User: The target is a cupin type-2 domain-containing protein from Rhodobacterales.

Target sequence: MEIFYRSLADIKWEKSTKARVASGANPKTEWKHLIDNKICGSEGVSVGYGKIPIGEYLPLHTHTPQEIYFVTKGTGILTMDGDKTQNLGSGDTVYIPGKKRHGITNTGNVDFEYLFIFMINNWSDVKYDFQ

Starting minibinder: SNEPPLEGLAALARKLRAHRYRQARRRGLSPAEARRPTAVERVVYERIRRLLRARGLGSRADVEAAIR

Computed backbone of the complex, before any changes:
């Protein structure tokens, strides 16, 4: 296995699948896949780059894998279980234990952008629960 | 600061209300329970209130009028 490189600028924005939208995903949020087993043969890690437009939000949801966020641009609000909130801005890191409910609301005046990292081979295997 | 204008915050508040209501009803909560605002909604409401205070407004009724 060799060192893999790709630039964010060379990747197209993607939207949630119709199935994920039907289950509760916000159809206006977008992602780019950076590192994934299906892309480069990586194991035990999947890295994506997310974008939440102005006035939009990533609804509260859970998934079995733990996740890390690193905020690259904008400001917003992390939403959590128990109706808890935390302000987020560029440079902030969030660790999300498996099955912990979380979401992001873009309260800023630019797109909210962030890395998201799962400790799994492929992001497509993550089952999102928007209950 | 990095805050959107009043119109943008009002639109966000409406979206959050609709989402909260749908989610609560899907979970079987009564209409009255489903109308209870979340913490994120209250943060957005307070930001709206701050902008309205600059215009000599800021009552609860003023905030609600801006959101409608």
């Amino acid at each position: 296995m060799e060192i893999f490189y790709r630039s964010l600028a060379d990747i197209k924005w993607e939207k949630s699948t119709k199935a994920r939208v039907a289950s509760g995903a916000n159809p206006k949020t977008e992602w780019k896949h950076l590192i994934d087993n299906k892309i480069c043969g990586s194991e035990g890690v999947s890295v994506g780059y997310g974008k939440i437009p102005i006035g939009e939000y990533l609804p509260l949801h859970t998934h079995t894998p733990q996740e890390i966020y690193f905020v690259t641009k904008g400001t917003g609000i992390l939403t959590m279980d128990g109706d808890k909130t935390q302000n987020l801005g560029s440079g902030d890191t969030v660790y999300i234990p498996g099955k912990k409910r979380h979401g992001i609301t873009n309260t800023g005046n630019v797109d909210f952008e962030y890395l998201f990292i799962f400790m799994i081979n492929n992001w497509s295997d993550v089952k999102y629960d928007f209950q | 600061s990095n805050e959107p204008p009043l119109e943008g915050l009002a639109a966000l508040a409406r979206k959050l209300r609709a989402h909260r209501y749908r989610q609560a009803r899907r979970r079987g909560l009564s209409p009255a329970e489903a109308r209870r605002p979340t913490a994120v909604e209250r943060v957005v409401y307070e930001r709206i209130r701050r902008l309205l205070r600059a215009r000599g407004l800021g009552s609860r009724a003023d905030v609600e009028a801006a959101i409608r």

All structures and effects on binding here are computed, not measured.

The first round changes the binder with L9V, where helix 1 only grazes target T107. What happens?

Reply: Predicted affinity is about the same. V9 makes no lasting contact with the target, which suggests that this position contributes little. The starting design remains the parent, on which the next change is made.

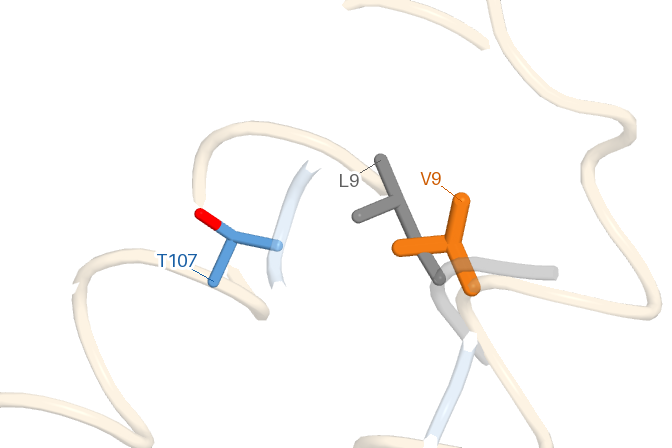
L9V beside target T107, with the old side chain in gray, the new one in orange and the target in blue. The close-ups each come from a single predicted structure, whose polar contacts are dashed; the text goes by what most predictions agree on, which may be fewer bonds.

User: What about H19W with R47T? H19 hydrogen-bonds to target Y57 and rests against Y57 and P59, while R47, in helix 3, hydrogen-bonds to target T107.

Reply: The variant is about as likely to bind as the parent, by the model, and is not kept. W19 lies against target Y57 and L60, T47 has no steady partner, and binder Q23 loses its bond to target F130. The changes could each be neutral or could offset one another.

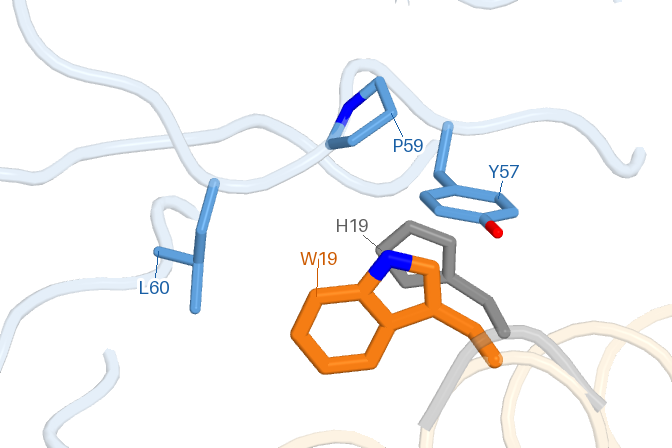
H19W with target Y57, P59 and L60.

User: Next come R22A and A39P. R22 brushes target Y57, and A39 sits against target D83, bonding to it through the binder backbone.

Reply: Together they are predicted to destabilize the complex, and no reliable binding arrangement emerges. Proline lacks a backbone amide hydrogen, so it may remove the bond to target D83, though R22A could also contribute.

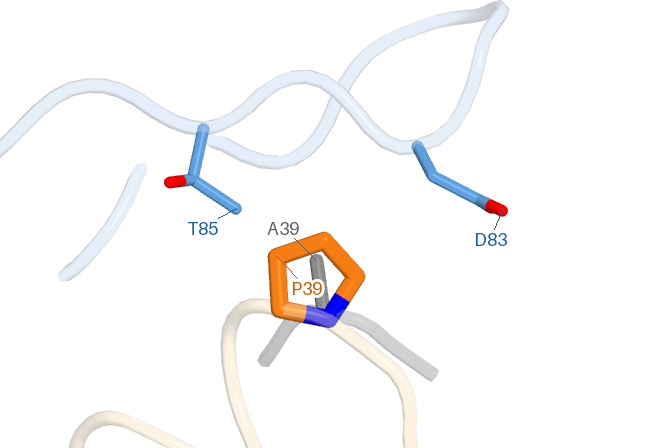
A39P near target D83 and T85.

User: Binder L12 nestles against target G55, T105 and T107. How does L12M fare?

Reply: Predicted affinity is lower, and the binder's placement becomes uncertain. Both residues are hydrophobic, but branched leucine may fit this patch better than the longer, more flexible methionine.

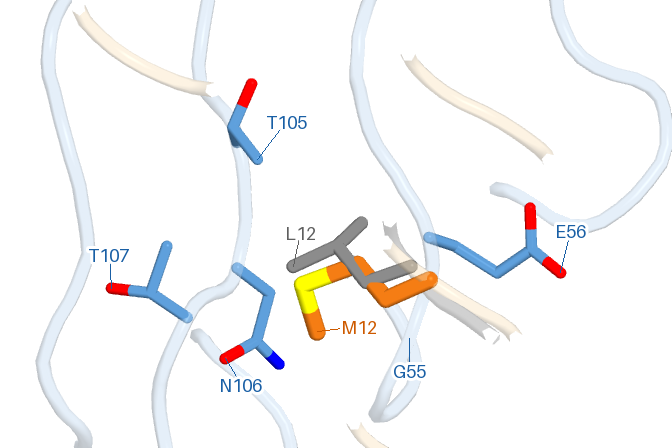
L12M among target G55, E56, T105, N106 and T107.

User: And V44P, at a helix 3 position that hardly reaches target T107?

Reply: It is predicted to destabilize the complex greatly, leaving no dependable pose. Proline probably disrupts the helix that presents binder V40, V43 and R47 to the target, so even a residue with little contact can matter.

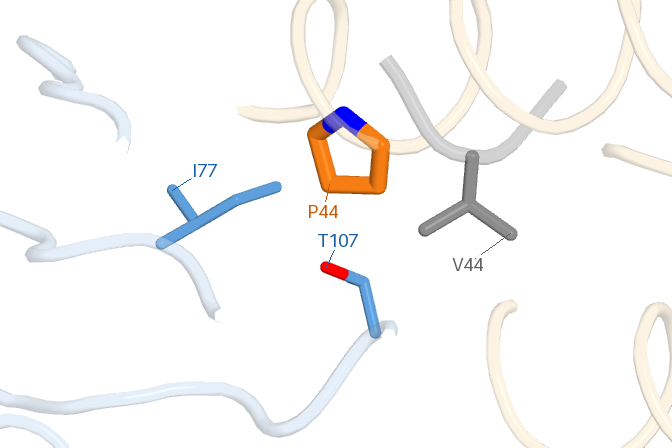
V44P laid onto the parent's pose, with target I77 and T107.

User: In the binder's opening loop, N2 forms a backbone-to-backbone hydrogen bond with target N109. What does N2F do?

Reply: It leaves predicted affinity essentially unchanged, and the parent stays. F2 still bonds to target N109 through its backbone, which may be why the side chain matters little, although some helix 1 contacts drop away.

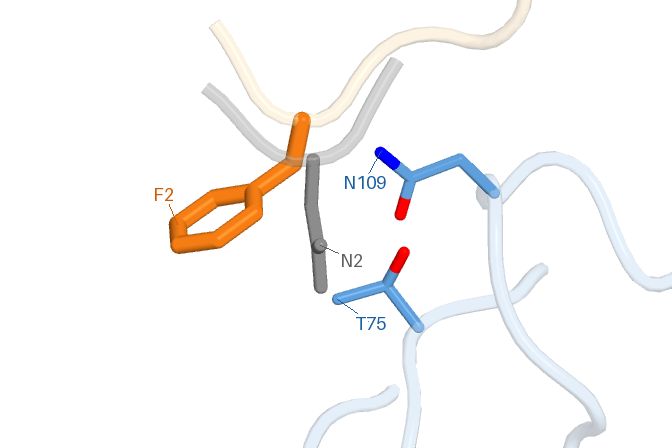
N2F beside target T75 and N109.

User: The next round is H19Y, replacing the histidine that bonds to target Y57 and leans on Y57 and P59.

Reply: This change is predicted to stabilize the complex, and the variant becomes the parent. Y19 keeps the packing against target Y57 and P59 without the hydrogen bond. Its larger ring plausibly covers these aromatic and proline surfaces better.

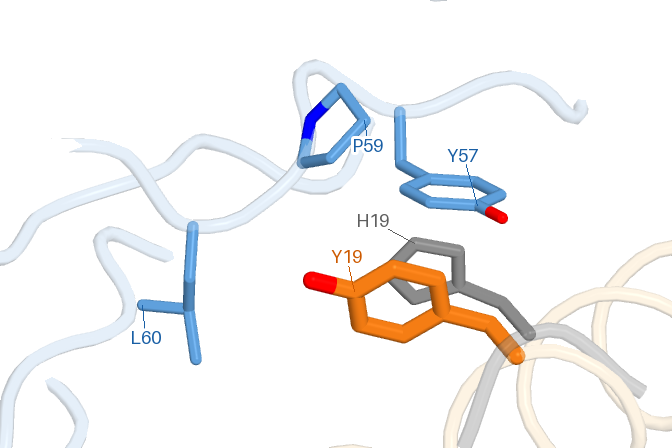
H19Y with target Y57, P59 and L60.

User: Binder P4, in the opening loop, lies against target T107 and G108. What comes of P4L?

Reply: The design is more likely to bind, by the model, so P4L joins H19Y in the parent. L4 retains that packing and adds a backbone-to-backbone hydrogen bond with target T107, probably using the amide hydrogen that proline lacks. Farther away, binder Y19 gains contact with target G24 and binder R27 with target Q131, while binder L12 leaves target G55.

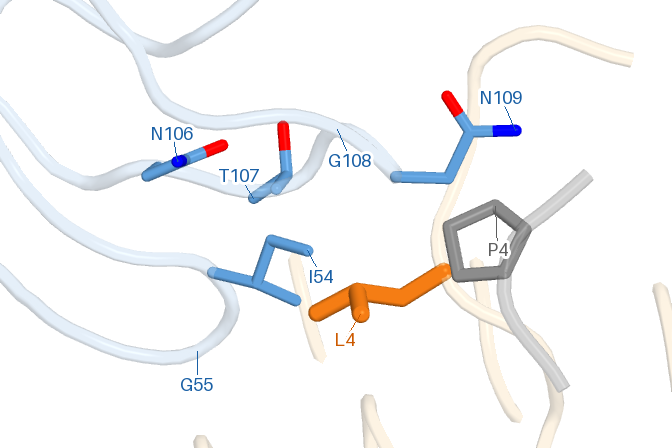
P4L with target I54, G55 and N106 through N109.

User: With L4 now bonded to target T107 and resting on T107 and G108, what does L4F give?

Reply: Much lower predicted affinity. F4 lies on target I54 and G55 instead, the backbone bond disappears, and binder Y19 loses target G24. The ring seems too bulky to sit where leucine does.

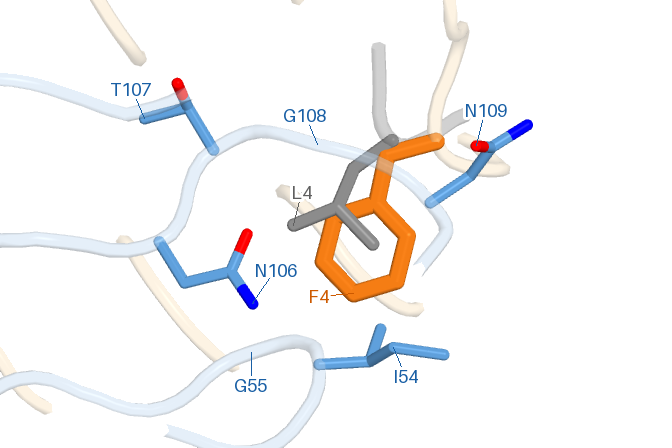
L4F with target I54, G55 and N106 through N109.

User: How about K15S with R26Y? K15 packs and forms a salt bridge with target E56, and bonds to the G55 backbone. R26 only skims target A22, S23, G24 and Q131.

Reply: By the model, this variant is less likely to bind. S15 hydrogen-bonds to target Y57, and Y26 rests on target Q131. Serine may be too short to hold target G55 and E56, but its effect cannot be separated from that of R26Y.

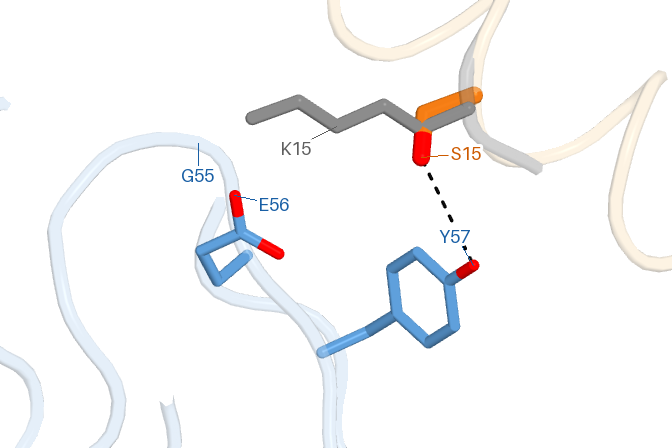
K15S beside target G55, E56 and Y57.

User: Binder E3 has only glancing contact with target T75, T107, G108 and N109. What happens with E3G?

Reply: The change is predicted to destabilize the complex. G3 still brushes target T107 through N109, but binder N2 loses its backbone bond with target N109. Glycine's flexibility may loosen the loop.

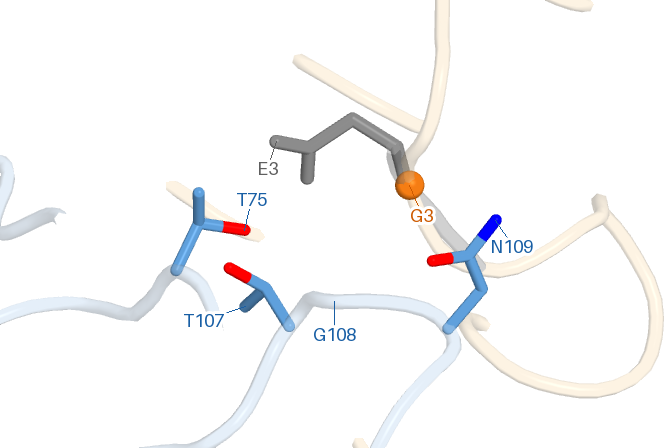
E3G near target T75, T107, G108 and N109.

User: Now K15I comes with Q23R. K15 engages target G55 and E56, and Q23 hydrogen-bonds to the backbone of target F130.

Reply: Predicted affinity is lower for the pair. I15 rests on target Y57, giving up lysine's polar contacts. R23 touches target L60 and bonds to the Q131 backbone, but sits near the target's positively charged R101. Lost polar contacts, charge repulsion or both could be responsible.

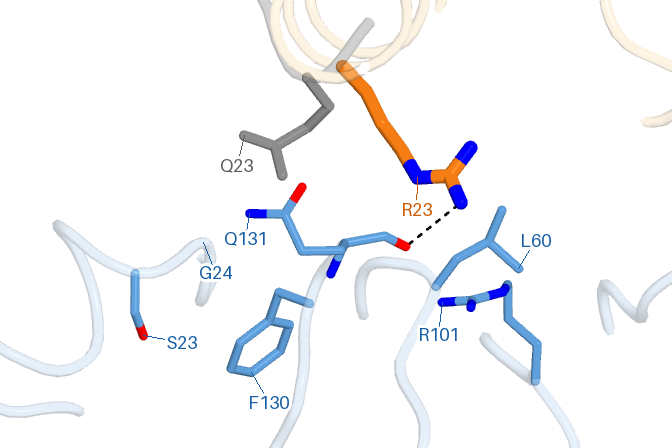
Q23R among target S23, G24, L60, R101, F130 and Q131.

User: What about L4V, replacing the leucine that packs against target T107 and G108 and pairs with the T107 backbone?

Reply: The model makes this design far less likely to bind. V4 shifts to target G108 and N109 and loses the backbone bond, while binder Y19 again leaves target G24. Valine and phenylalanine both have an amide hydrogen, so leucine's shape appears to be what positions the backbone for bonding.

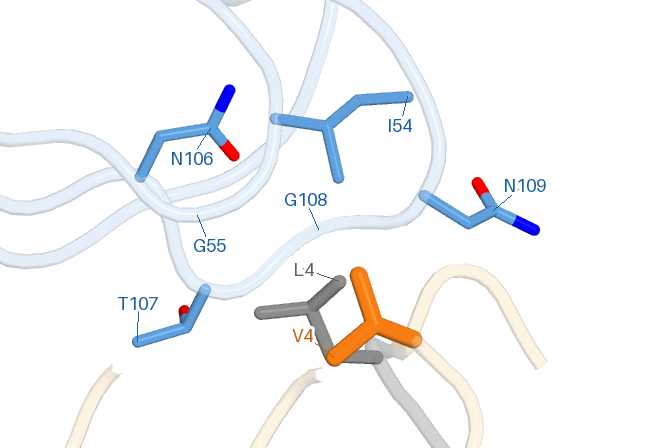
L4V with target I54, G55 and N106 through N109.

User: This round pairs K15N with R27Y. K15 has its bond to target G55 and salt bridge to E56, and R27 lies against target Q131.

Reply: Predicted affinity is higher, and both changes enter the parent. N15 hydrogen-bonds to the target's G55 backbone and E56, and packs against Y57. Y27 bonds to the backbone of target S23 and covers F130 and Q131. Binder E3 also gains a bond to target T75, and binder R22 to target Y57. Neither change can be credited alone, but the salt bridge appears dispensable in this combination.

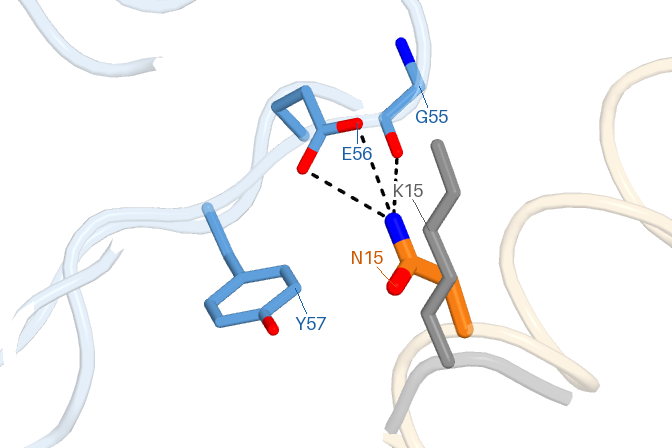
K15N beside target G55, E56 and Y57.

User: Given N15's bonds to target G55 and E56 and its contact with Y57, how does N15F do?

Reply: It is predicted to destabilize the complex severely, and the binder cannot be placed with confidence. Phenylalanine's side chain cannot make those hydrogen bonds and may crowd the target loop.

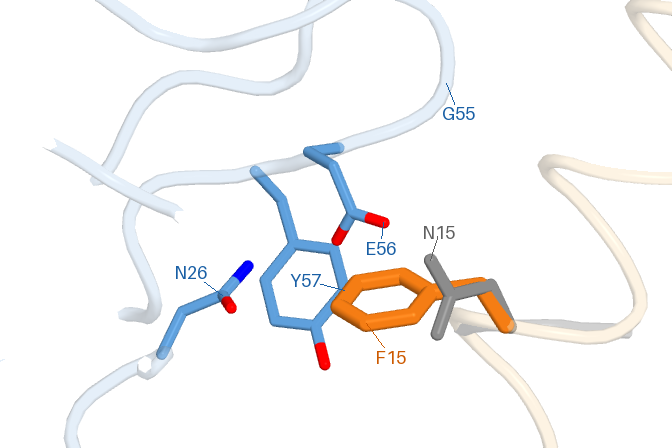
N15F laid onto the parent's pose, with target N26, G55, E56 and Y57.

User: Binder V43 sits against target I77 and T85. What follows from V43L?

Reply: Binding is less likely, by the model. L43 touches the same residues, but binder E3 loses its bonds to target T75 and T107, and binder N15 its bond to target E56. The larger side chain may nudge the binder out of position.

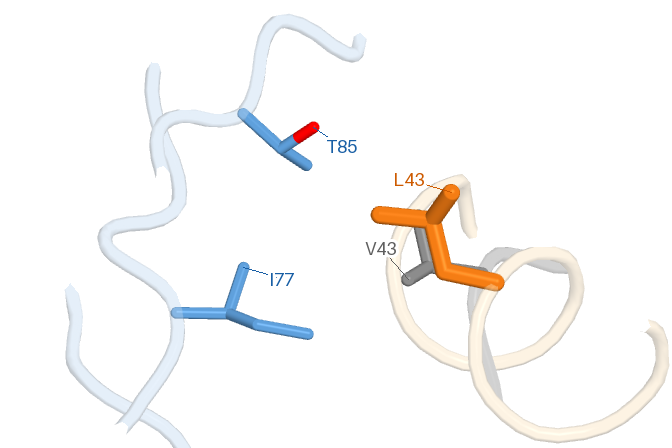
V43L against target I77 and T85.

User: And N2D, where the binder backbone pairs with that of target N109?

Reply: Predicted affinity holds about level, so the parent is retained. D2 keeps that pairing and adds a backbone bond to target T75, while binder E3 loses its bonds to target T75 and T107. The gain and losses may cancel.

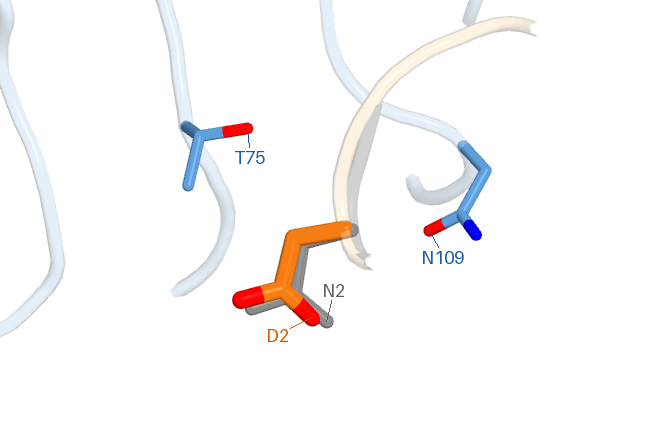
N2D beside target T75 and N109.

User: In this parent, R47 lies along target I77 and hydrogen-bonds to N87 and T107. What does R47I do?

Reply: Predicted affinity is far lower, with no trustworthy pose. Isoleucine lacks arginine's reach and polar tip, which may matter here. R47T was tolerated earlier, but it came with H19W, in a parent whose arginine engaged only target T107, so the need for arginine may depend on context.

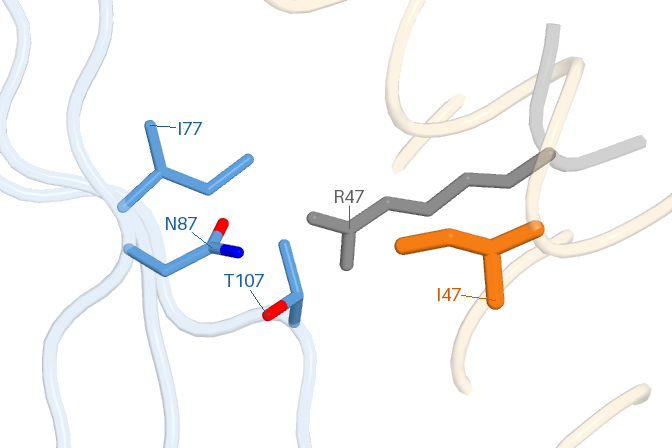
R47I with target I77, N87 and T107.

User: Binder L16 contacts target Y57 and T105. What is the result of L16Y?

Reply: It is predicted to destabilize the complex. Y16 keeps target Y57 but loses T105, and binder R22 no longer bonds to target Y57. Tyrosine probably fits this space less well than leucine.

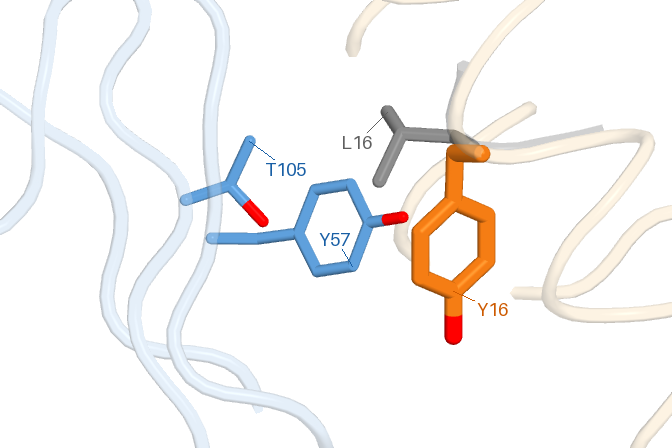
L16Y with target Y57 and T105.

User: Which design is best overall, and what does this target want from a binder?

Reply: The best carries P4L, K15N, H19Y and R27Y. Its predicted affinity is far higher than the starting design's, and its interface is modelled with confidence.

Final sequence: SNELPLEGLAALARNLRAYRYRQARRYGLSPAEARRPTAVERVVYERIRRLLRARGLGSRADVEAAIR

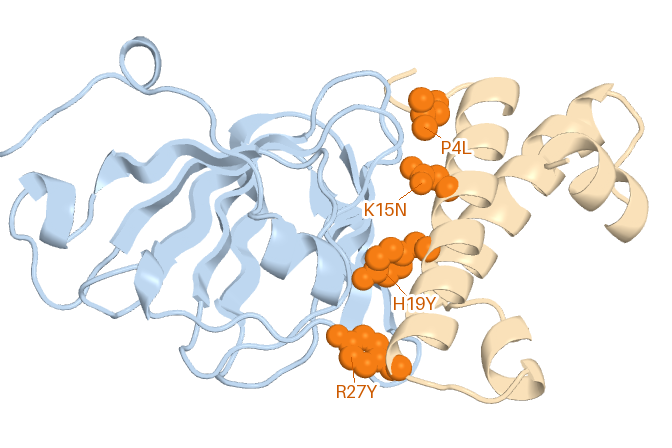
The final complex, with the target pale blue, the binder pale orange and side chains that differ from the start as orange spheres.

The predictions favor an opening loop whose backbone pairs with target T107 and N109. In that binder loop, position 4 prefers leucine to proline, valine or phenylalanine, position 3 prefers glutamate to glycine, and position 2 is tolerant.

In helix 1, they favor leucines at 12 and 16 against the target patch of G55, Y57, T105 and T107, and tyrosine at 19 on target Y57 and P59. Binder position 15 appears to need a polar side chain that reaches target G55 and E56. Asparagine there does best in company with tyrosine at 27, which meets target S23, F130 and Q131.

In helix 3, the favored design places compact V43 on target I77 and T85, and long, polar R47 by target N87 and T107. Binder V40 also packs against the target's strands, and binder R42 forms a salt bridge with target D83, though neither is varied.

The predictions argue against proline within helix 3, aromatic rings at binder positions 4, 15 and 16, and extra length at 12 or 43. More tentatively, they disfavor positive charge near target R101.